Designing a nanobody against ribonuclease VapC

The target is ribonuclease VapC from Cytophagales: MKERLFCDTNALIRLLEGDALVSALLAEKRIYISAITEMEMQCKPNIKASERAIIRDLLSYCIIVDLTDAIKDRAIKVRLSTRLKLMDAIVGASAIEAGLPLVTADEKFSSLRGTDVIMLPQR

The starting nanobody, numbered sequentially along its chain, is: QVQLQESGGGLVQPGGSLRLSCIASGRTFGILSMGWFRQVPGKERTFVSGIAISNDREYYVNSVKGRFTISRDRAKNTVYLQMNSLKPEDTAVYYCAAFDGSKMKAYWGQGTQVTVSS

Co-folded model of the target and the binder:
């Protein structure tokens, strides 16, 4: 059975950049992402067709967690109790409601309570 | 679908050097990074060094920075790890790895023993 991890956008970007540490951490895992991350991965300006195809394949292996009422309620609480901006609060809330550790390179998530935060090393 | 073959391990004295090689064969499209990991018996594999395929960006664990250098030969589909100033703490089985990031898949070689003994 595969270990289950929740990832934010910058973790997946590092994976696509070929970061071998991130690759080893995420390989063979069951990866969950917010609908926010699903959208953010596809909003890169001037994306090449080949890059778009790689992103689409990656997203097809991810489990997308939709913005439910429970996640909205949690995100409001997270936003009010931290310095996270709303989009980051939604990602954090999604991980909390899924009961999964959050993998991120963004130090702002160190203040998140309610789930474990797996902080990727700075470059 | 990709197969990895390591070579270059051996027995050296502290302060010595070794060069590991990893030849990739088979289907390599989709591989975003390759690298080296090492394992001491009874412990998990740990990252040593890696290289991003698209731009050859190099990654190192702090304990090997300045001593180890990763490189690759695109024509030969080979990744190298030059290991200088070897220490007894570097004793391990070294594994080559290749990662298909778009499919969340890892491929591993069979490993090559590096032994640094006083």
């Amino acid at each position: 059975m595969k270990e289950r991890l929740f990832c934010d956008t910058n973790a997946l970007i590092r994976l696509l950049e070929g970061d071998a540490l991130v690759s080893a951490l995420l390989a063979e895992k069951r990866i969950y992402i917010s609908a926010i991350t699903e959208m953010e991965m596809q909003c890169k300006p001037n994306i090449k067709a080949s890059e778009r195809a790689i992103i689409r394949d990656l997203l097809s292996y991810c489990i997308i967690v939709d913005l439910t009422d429970a996640i909205k309620d949690r995100a409001i609480k997270v936003r009010l109790s931290t310095r996270l901006k709303l989009m980051d609060a939604i990602v954090g809330a999604s991980a909390i409601e899924a009961g999964l550790p959050l993998v991120t390179a963004d130090e702002k998530f160190s203040s998140l309570r309610g789930t474990d935060v797996i902080m990727l090393p700075q470059r | 679908q990709v197969q990895l073959q390591e070579s270059g391990g051996g027995l050296v004295q502290p302060g010595g050097s070794l060069r590991l090689s990893c030849i990739a064969s088979g289907r390599t499209f989709g591989i975003l990074s390759m690298g080296w990991f090492r394992q001491v018996p009874g412990k998990e594999r740990t990252f040593v060094s890696g290289i991003a395929i698209s731009n050859d960006r190099e990654y190192y664990v702090n304990s090997v920075k300045g001593r180890f250098t990763i490189s690759r030969d695109r024509a030969k589909n080979t990744v190298y790890l030059q290991m200088n100033s070897l220490k007894p703490e570097d004793t391990a089985v070294y594994y080559c790895a290749a990662f298909d990031g778009s499919k969340m898949k890892a491929y591993w070689g069979q490993g090559t023993q590096v032994t640094v003994s006083s």

Every structure and outcome here is computed, and none comes from measurement.

1. Q: The binder's Phe99, in CDR3, rests against the target's helical residues Ser23, Ala24 and Ala27. Does F99S leave the predicted affinity intact? A: No, it drops, and the starting design remains the parent, the best design so far. Ser99 only grazes target Ser23, so serine is probably too small to cover this stretch of helix.

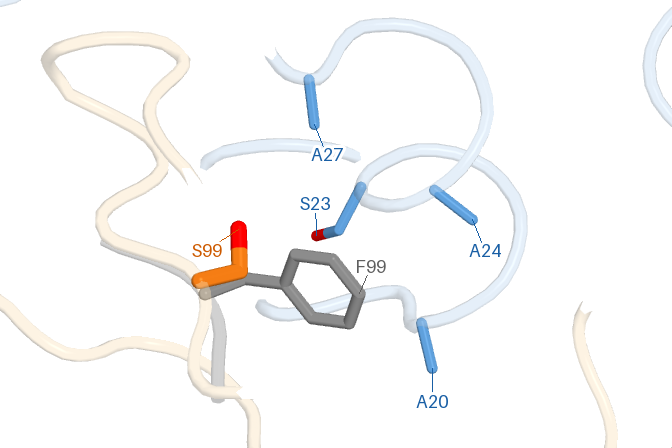
F99S, with the old side chain in gray, the new one in orange, and target Ala20, Ser23, Ala24 and Ala27 in blue. Each close-up shows one of several predicted models, with close polar atoms joined by dashes; the text goes by what most predictions agree on, which may be fewer bonds.

2. Q: The binder's Ala52, in CDR2, sits against Gly18 in a target loop. Would the A52Y variant hurt the binder's modelled grip? A: Yes, it would weaken it greatly. The variant cannot be placed reliably, so its contacts are unknown. Glycine lets a partner come close to its backbone, which may leave no room for a ring.

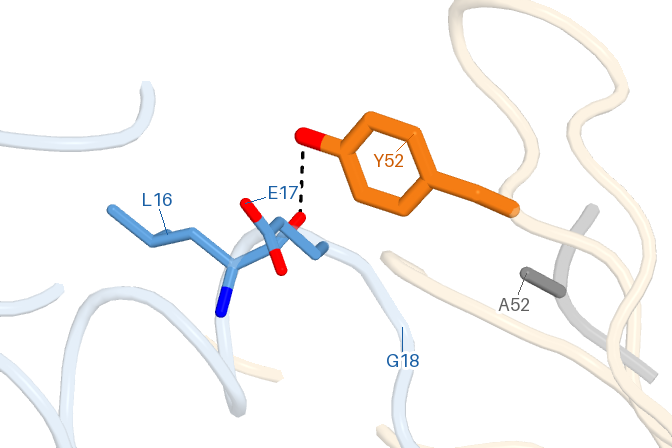
A52Y beside target Leu16, Glu17 and Gly18.

3. Q: The binder's Arg57, in CDR2, lies near another positive residue, target Arg123. Is R57K a neutral change for predicted binding? A: Yes, about neutral, and the parent keeps arginine. Lys57 scarcely reaches target Arg123, and because the charge is conserved, any repulsion presumably persists.

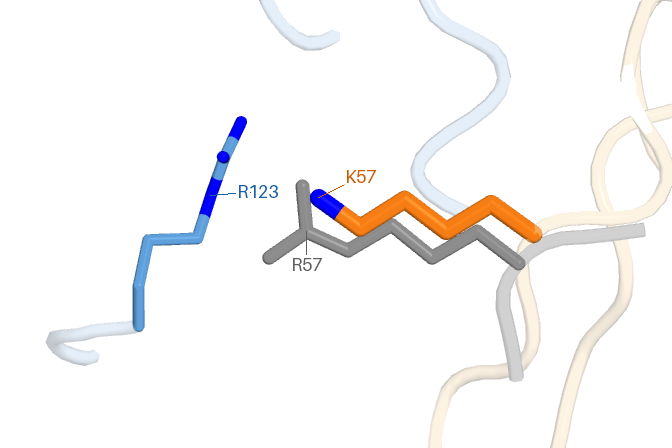
R57K beside target Arg123.

4. Q: Consider the binder's Ala52 again, lying against target Gly18. True or false: A52F would cost some predicted binding. A: True, a great deal is lost. No dependable model of the complex emerges. Phenylalanine lacks tyrosine's hydroxyl yet also fares badly, which points to ring bulk as the problem.

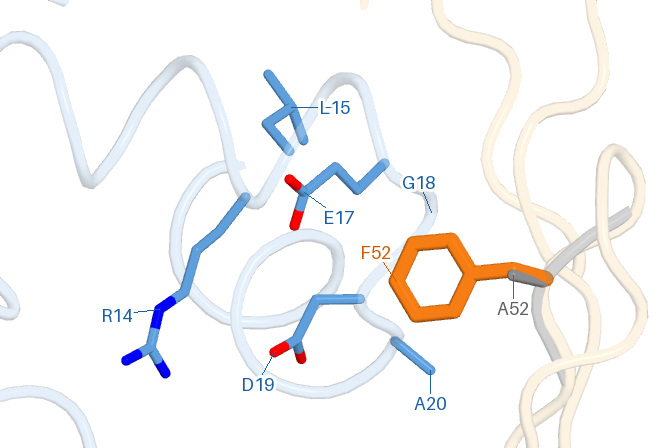
The A52F variant laid onto the parent's pose, with target Arg14, Leu15 and Glu17 through Ala20.

5. Q: The binder's Leu32, in CDR1, makes a nonpolar contact with target Leu16. What consequence does L32I have? A: Predicted binding becomes weaker. Ile32 meets target Leu15 and Gly18 instead. Binder Met104 gains target Leu26, but binder Lys105 loses its salt bridge to target Glu28. This rearrangement may matter more than the side chain's greasiness, which hardly changes.

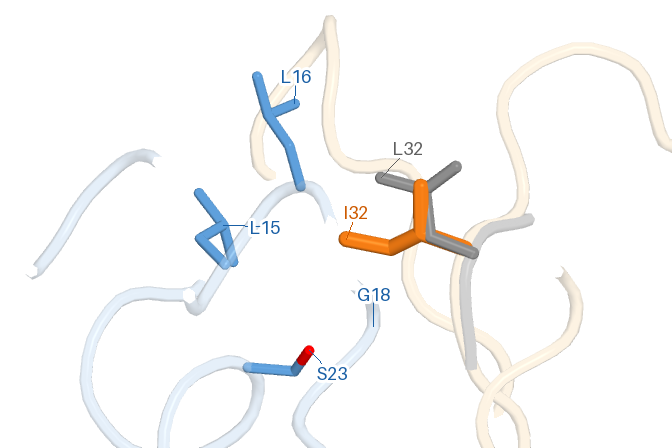
L32I among target Leu15, Leu16, Gly18 and Ser23.

6. Q: The binder's Ser102, in CDR3, only brushes target Ile54, Asp57, Leu58 and Tyr61. Which direction does predicted affinity move with S102G? A: Sharply upward, and this variant becomes the parent. Gly102 forms a hydrogen bond from its backbone to that of target Leu58. Binder Lys103 gains a salt bridge to target Asp57, and binder Met104 reaches target Leu26. In this setting, glycine's flexibility may let the loop settle against the helix.

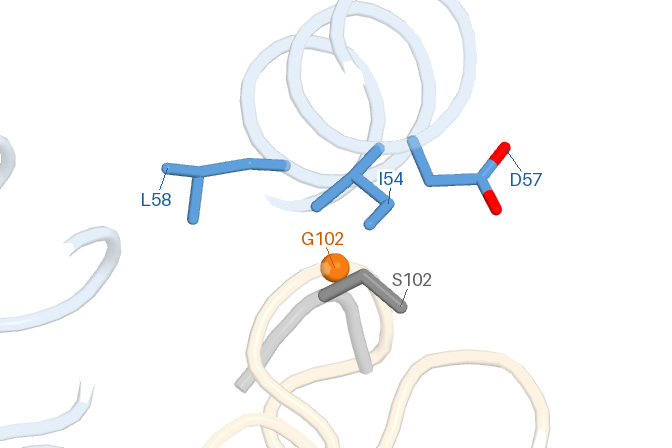
S102G beside target Ile54, Asp57 and Leu58.

7. Q: The binder's Lys103, in CDR3, now pairs with the negative charge of target Asp57. Does K103E leave the computed affinity intact? A: No, it drops steeply. Glu103 merely skims target Tyr61, and both the salt bridge and binder Gly102's backbone bond disappear. New contacts with target Ala20 and Ala27 do not compensate. An acid near another acid plausibly pushes the loop away.

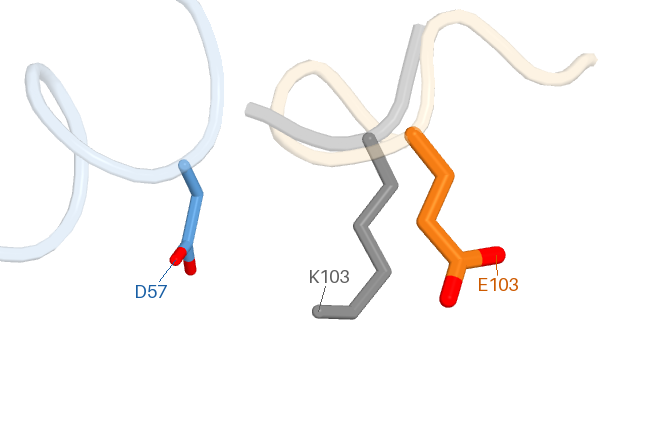
K103E beside target Asp57.

8. Q: The binder's Tyr59, in CDR2, leans on Asp19 in a target loop. Would the Y59Q variant hurt the binder's grip? A: No, binding is predicted to hold steady, and the parent keeps tyrosine. Gln59 retains the contact and hydrogen-bonds to target Asp19 and the backbone of Ala20. Such bonds may only repay the cost of shedding water and losing the ring.

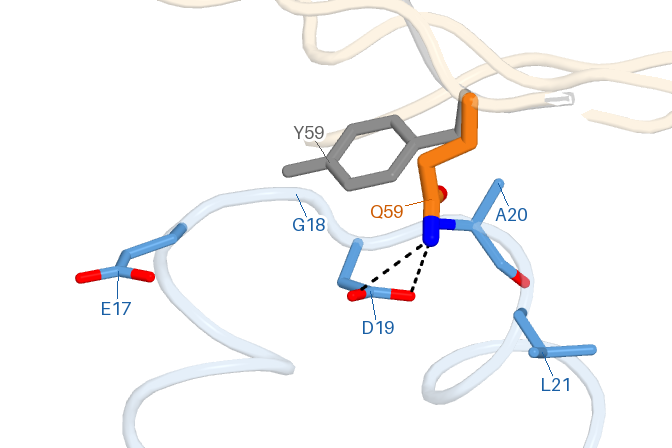
Y59Q beside target Glu17 through Leu21.

9. Q: Return to the binder's Lys103 and its salt bridge with target Asp57. Is K103N neutral as far as predicted binding goes? A: No, it is detrimental. Asn103 just brushes target Tyr61, the salt bridge and binder Gly102's backbone bond are lost, and binder Phe99 shifts its contacts. The penalty is smaller than with glutamate, perhaps because an uncharged amide adds no repulsion.

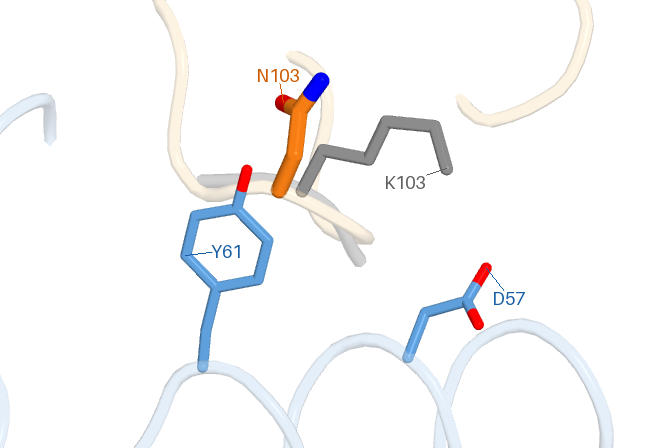
K103N beside target Asp57 and Tyr61.

10. Q: The binder's Ser33, in CDR1, touches target Gly18 and Ala20 and hydrogen-bonds to target Ser23. True or false: S33N would cost some modelled binding. A: False; binding is retained, though the swap is not carried forward. Asn33 keeps those contacts and adds a bond to target Gly18's backbone. Elsewhere, binder Phe47 and Tyr59 gain contacts while Leu32 and Phe99 lose some and Lys103 loses its salt bridge, so the changes may cancel.

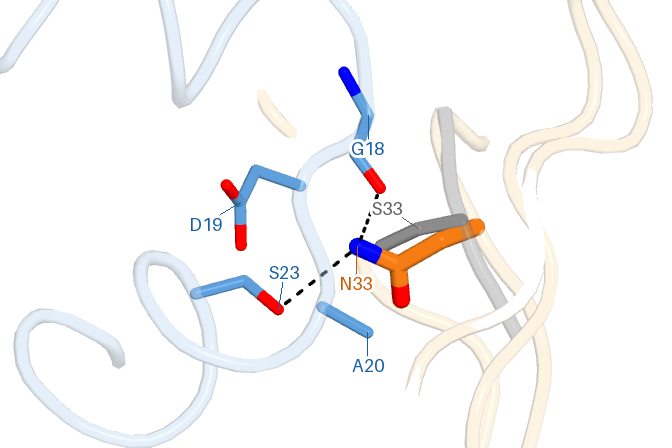
S33N among target Gly18, Asp19, Ala20 and Ser23.

11. Q: The binder's Ser33 still sits by target Gly18, Ala20 and Ser23. What consequence does S33F have? A: Predicted binding becomes much weaker. There is no trustworthy pose from which to read contacts. A large nonpolar ring probably crowds this spot, and it cannot replace serine's hydrogen bond.

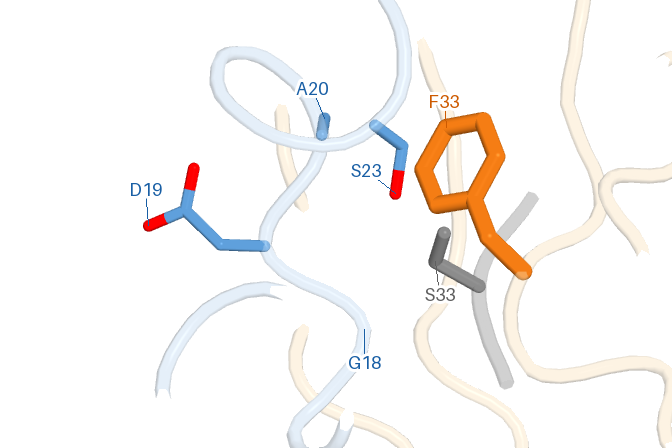
S33F among target Gly18, Asp19, Ala20 and Ser23.

12. Q: The binder's Gly101, in CDR3, lies just within reach of target Leu15, Ile54 and Leu58. Which direction does predicted affinity move with G101D? A: Essentially nowhere, and the parent is unchanged. Asp101 contacts target Leu15 and hydrogen-bonds to target Ser23. The cost of taking a charge partly out of water may offset these gains.

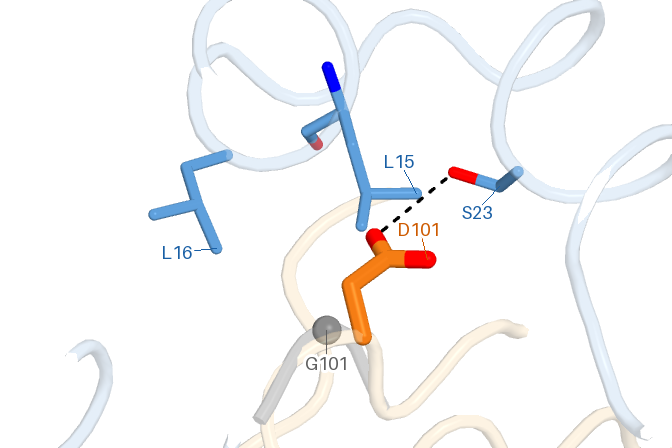
G101D beside target Leu15, Leu16 and Ser23.

13. Q: The binder's Met104, in CDR3, nestles among target Leu15, Leu26, Ile31, Leu58 and Tyr61, with its backbone bonded to that of target Glu28. Does M104N leave the predicted affinity intact? A: No, it falls a long way. Asn104 keeps the backbone bond, touches target Ala27 and Ile31, and hydrogen-bonds to the target backbone at Leu26, Ala27 and Lys29. Most of the hydrophobic packing is gone, however, and polar bonds apparently cannot replace it.

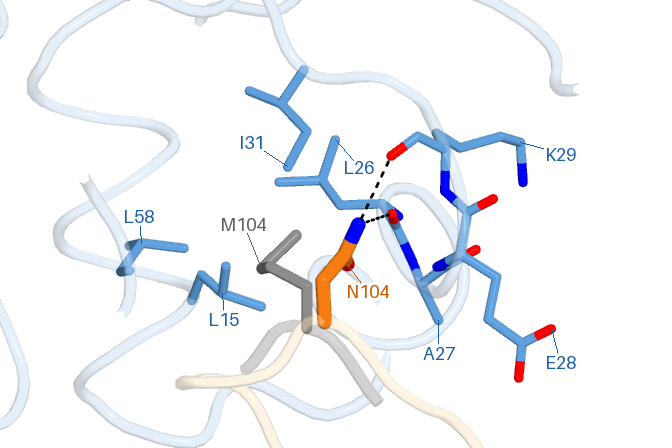
M104N among target Leu15, Leu26 through Lys29, Ile31 and Leu58.

14. Q: The binder's Ala106, in CDR3, hydrogen-bonds through its backbone to target Glu28. Would the A106Y variant hurt the binder's modelled grip? A: No, it would improve it, and this variant becomes the parent. Tyr106 lies along target Ser23, Ala24 and Ala27, hydrogen-bonding to Ser23's side chain and the backbones of Ser23 and Ala24. Among other shifts, binder Phe29 gains target Ser50 and Ile54, while binder Ser33 loses its bond to Ser23. Tyrosine probably suits this helix by offering both a broad ring and a hydroxyl.

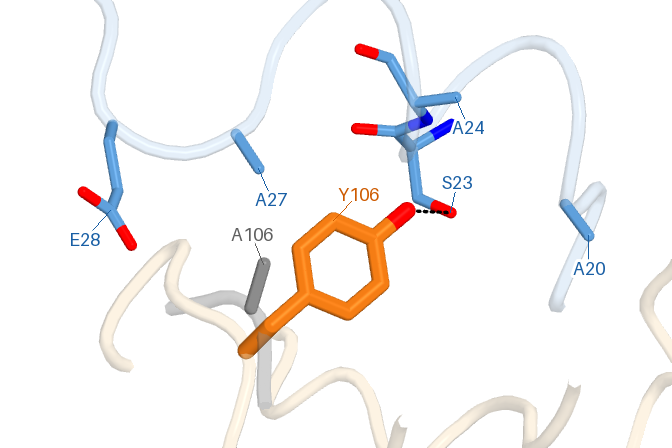
A106Y beside target Ala20, Ser23, Ala24, Ala27 and Glu28.

15. Q: In this parent, the binder's Gly102 only skims target Ile54, Asp57, Leu58 and Tyr61. Is G102S, which restores serine, neutral for predicted binding? A: Yes, roughly neutral, and glycine stays. Ser102 now touches and hydrogen-bonds to target Asp57. Glycine's earlier advantage thus seems to depend on context, perhaps because binder Tyr106 changes how the loop sits.

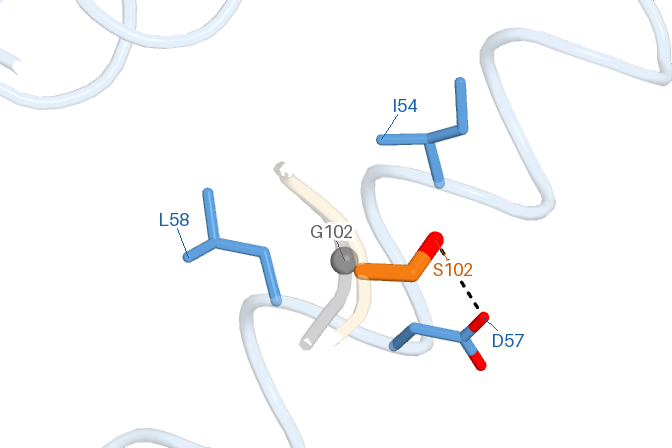
G102S beside target Ile54, Asp57 and Leu58.

16. Q: The binder's Leu32 still rests on target Leu16. True or false: L32V would cost some predicted binding. A: False; binding is about the same, and the parent keeps leucine. Val32 holds target Leu16 and adds Gly18. Binder Gly102 regains its backbone bond, while binder Lys105 loses contact with target Glu28. Keeping Leu16 may distinguish valine from isoleucine, though their parents also differ.

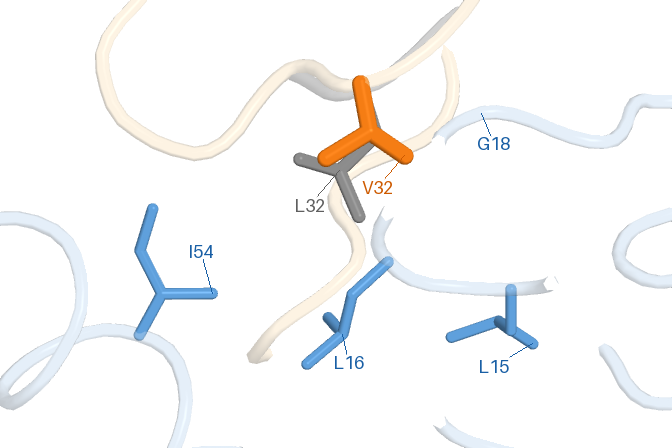
L32V among target Leu15, Leu16, Gly18 and Ile54.

17. Q: The binder's Gly101 now makes only glancing contact with target Ile54 and Leu58. Which direction does computed affinity move with G101V? A: It stays put, and the swap is set aside. Val101 presses against target Leu15 and Leu58, but binder Met104 loses its hold on Leu58. One hydrophobic contact may simply be traded for another.

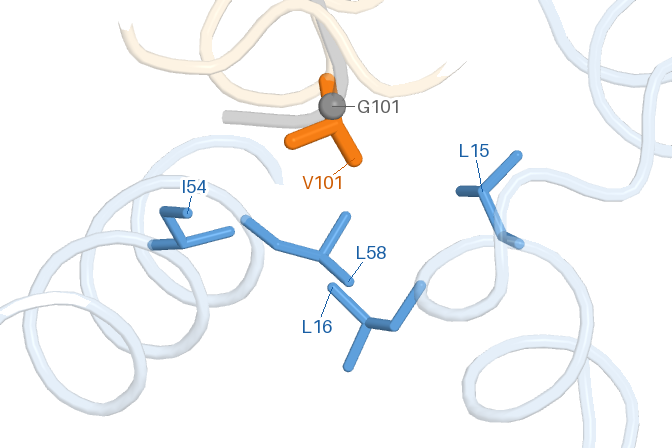
G101V among target Leu15, Leu16, Ile54 and Leu58.

18. Q: The binder's Ser33 now lies against target Gly18 alone. What consequence does S33L have? A: Predicted binding becomes far weaker. The binder shifts position, and Leu33 hardly reaches target Gly18. Binder Phe29 loses target Ser50, and framework Phe47 loses target Leu21 and Ala24. Since asparagine is tolerated in an earlier parent and phenylalanine is not, nonpolar bulk is the likely trouble.

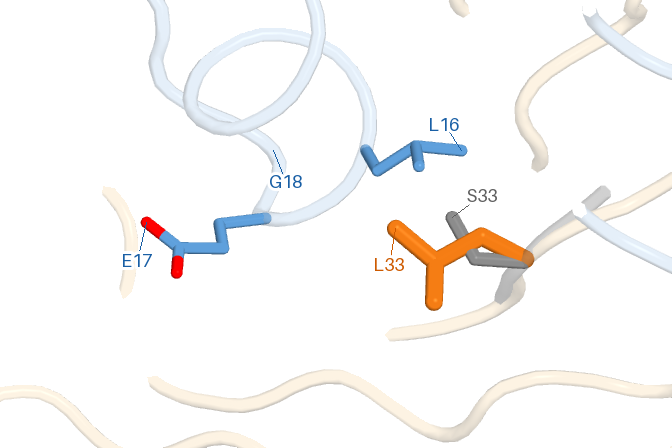
S33L, with the parent laid onto the variant's pose, beside target Leu16, Glu17 and Gly18.

The best design overall carries S102G and A106Y, has a confidently modelled interface, and is predicted to bind far better than the start: QVQLQESGGGLVQPGGSLRLSCIASGRTFGILSMGWFRQVPGKERTFVSGIAISNDREYYVNSVKGRFTISRDRAKNTVYLQMNSLKPEDTAVYYCAAFDGGKMKYYWGQGTQVTVSS

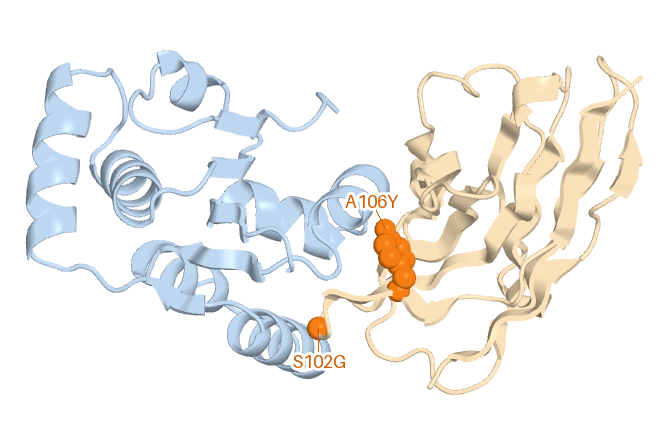
The final complex, with the target in pale blue, the binder in pale orange, and side chains that differ from the start as orange spheres.

Against this target, the predictions favor an interface carried largely by CDR3. Binder position 104 suits a long hydrophobic side chain such as methionine, reaching target Leu15, Leu26, Leu58 and Tyr61. Phenylalanine at 99 and tyrosine at 106 cover the target helix from Ser23 to Ala27. Glycine at 102 helps greatly before Tyr106 is present, but serine does about as well afterward. Lysine is preferred at 103, although its salt bridge does not appear in every well-performing design.

Outside CDR3, the predictions favor a small residue at binder position 52 and a compact polar one at 33, both facing target Gly18, with leucine or valine at 32 against target Leu16. Binder positions 57, 59 and 101 tolerate the swaps tried without benefiting. The predictions argue against rings at 52, nonpolar bulk at 33, an acid at 103, and giving up hydrophobic packing at 99 or 104 for smaller polar side chains.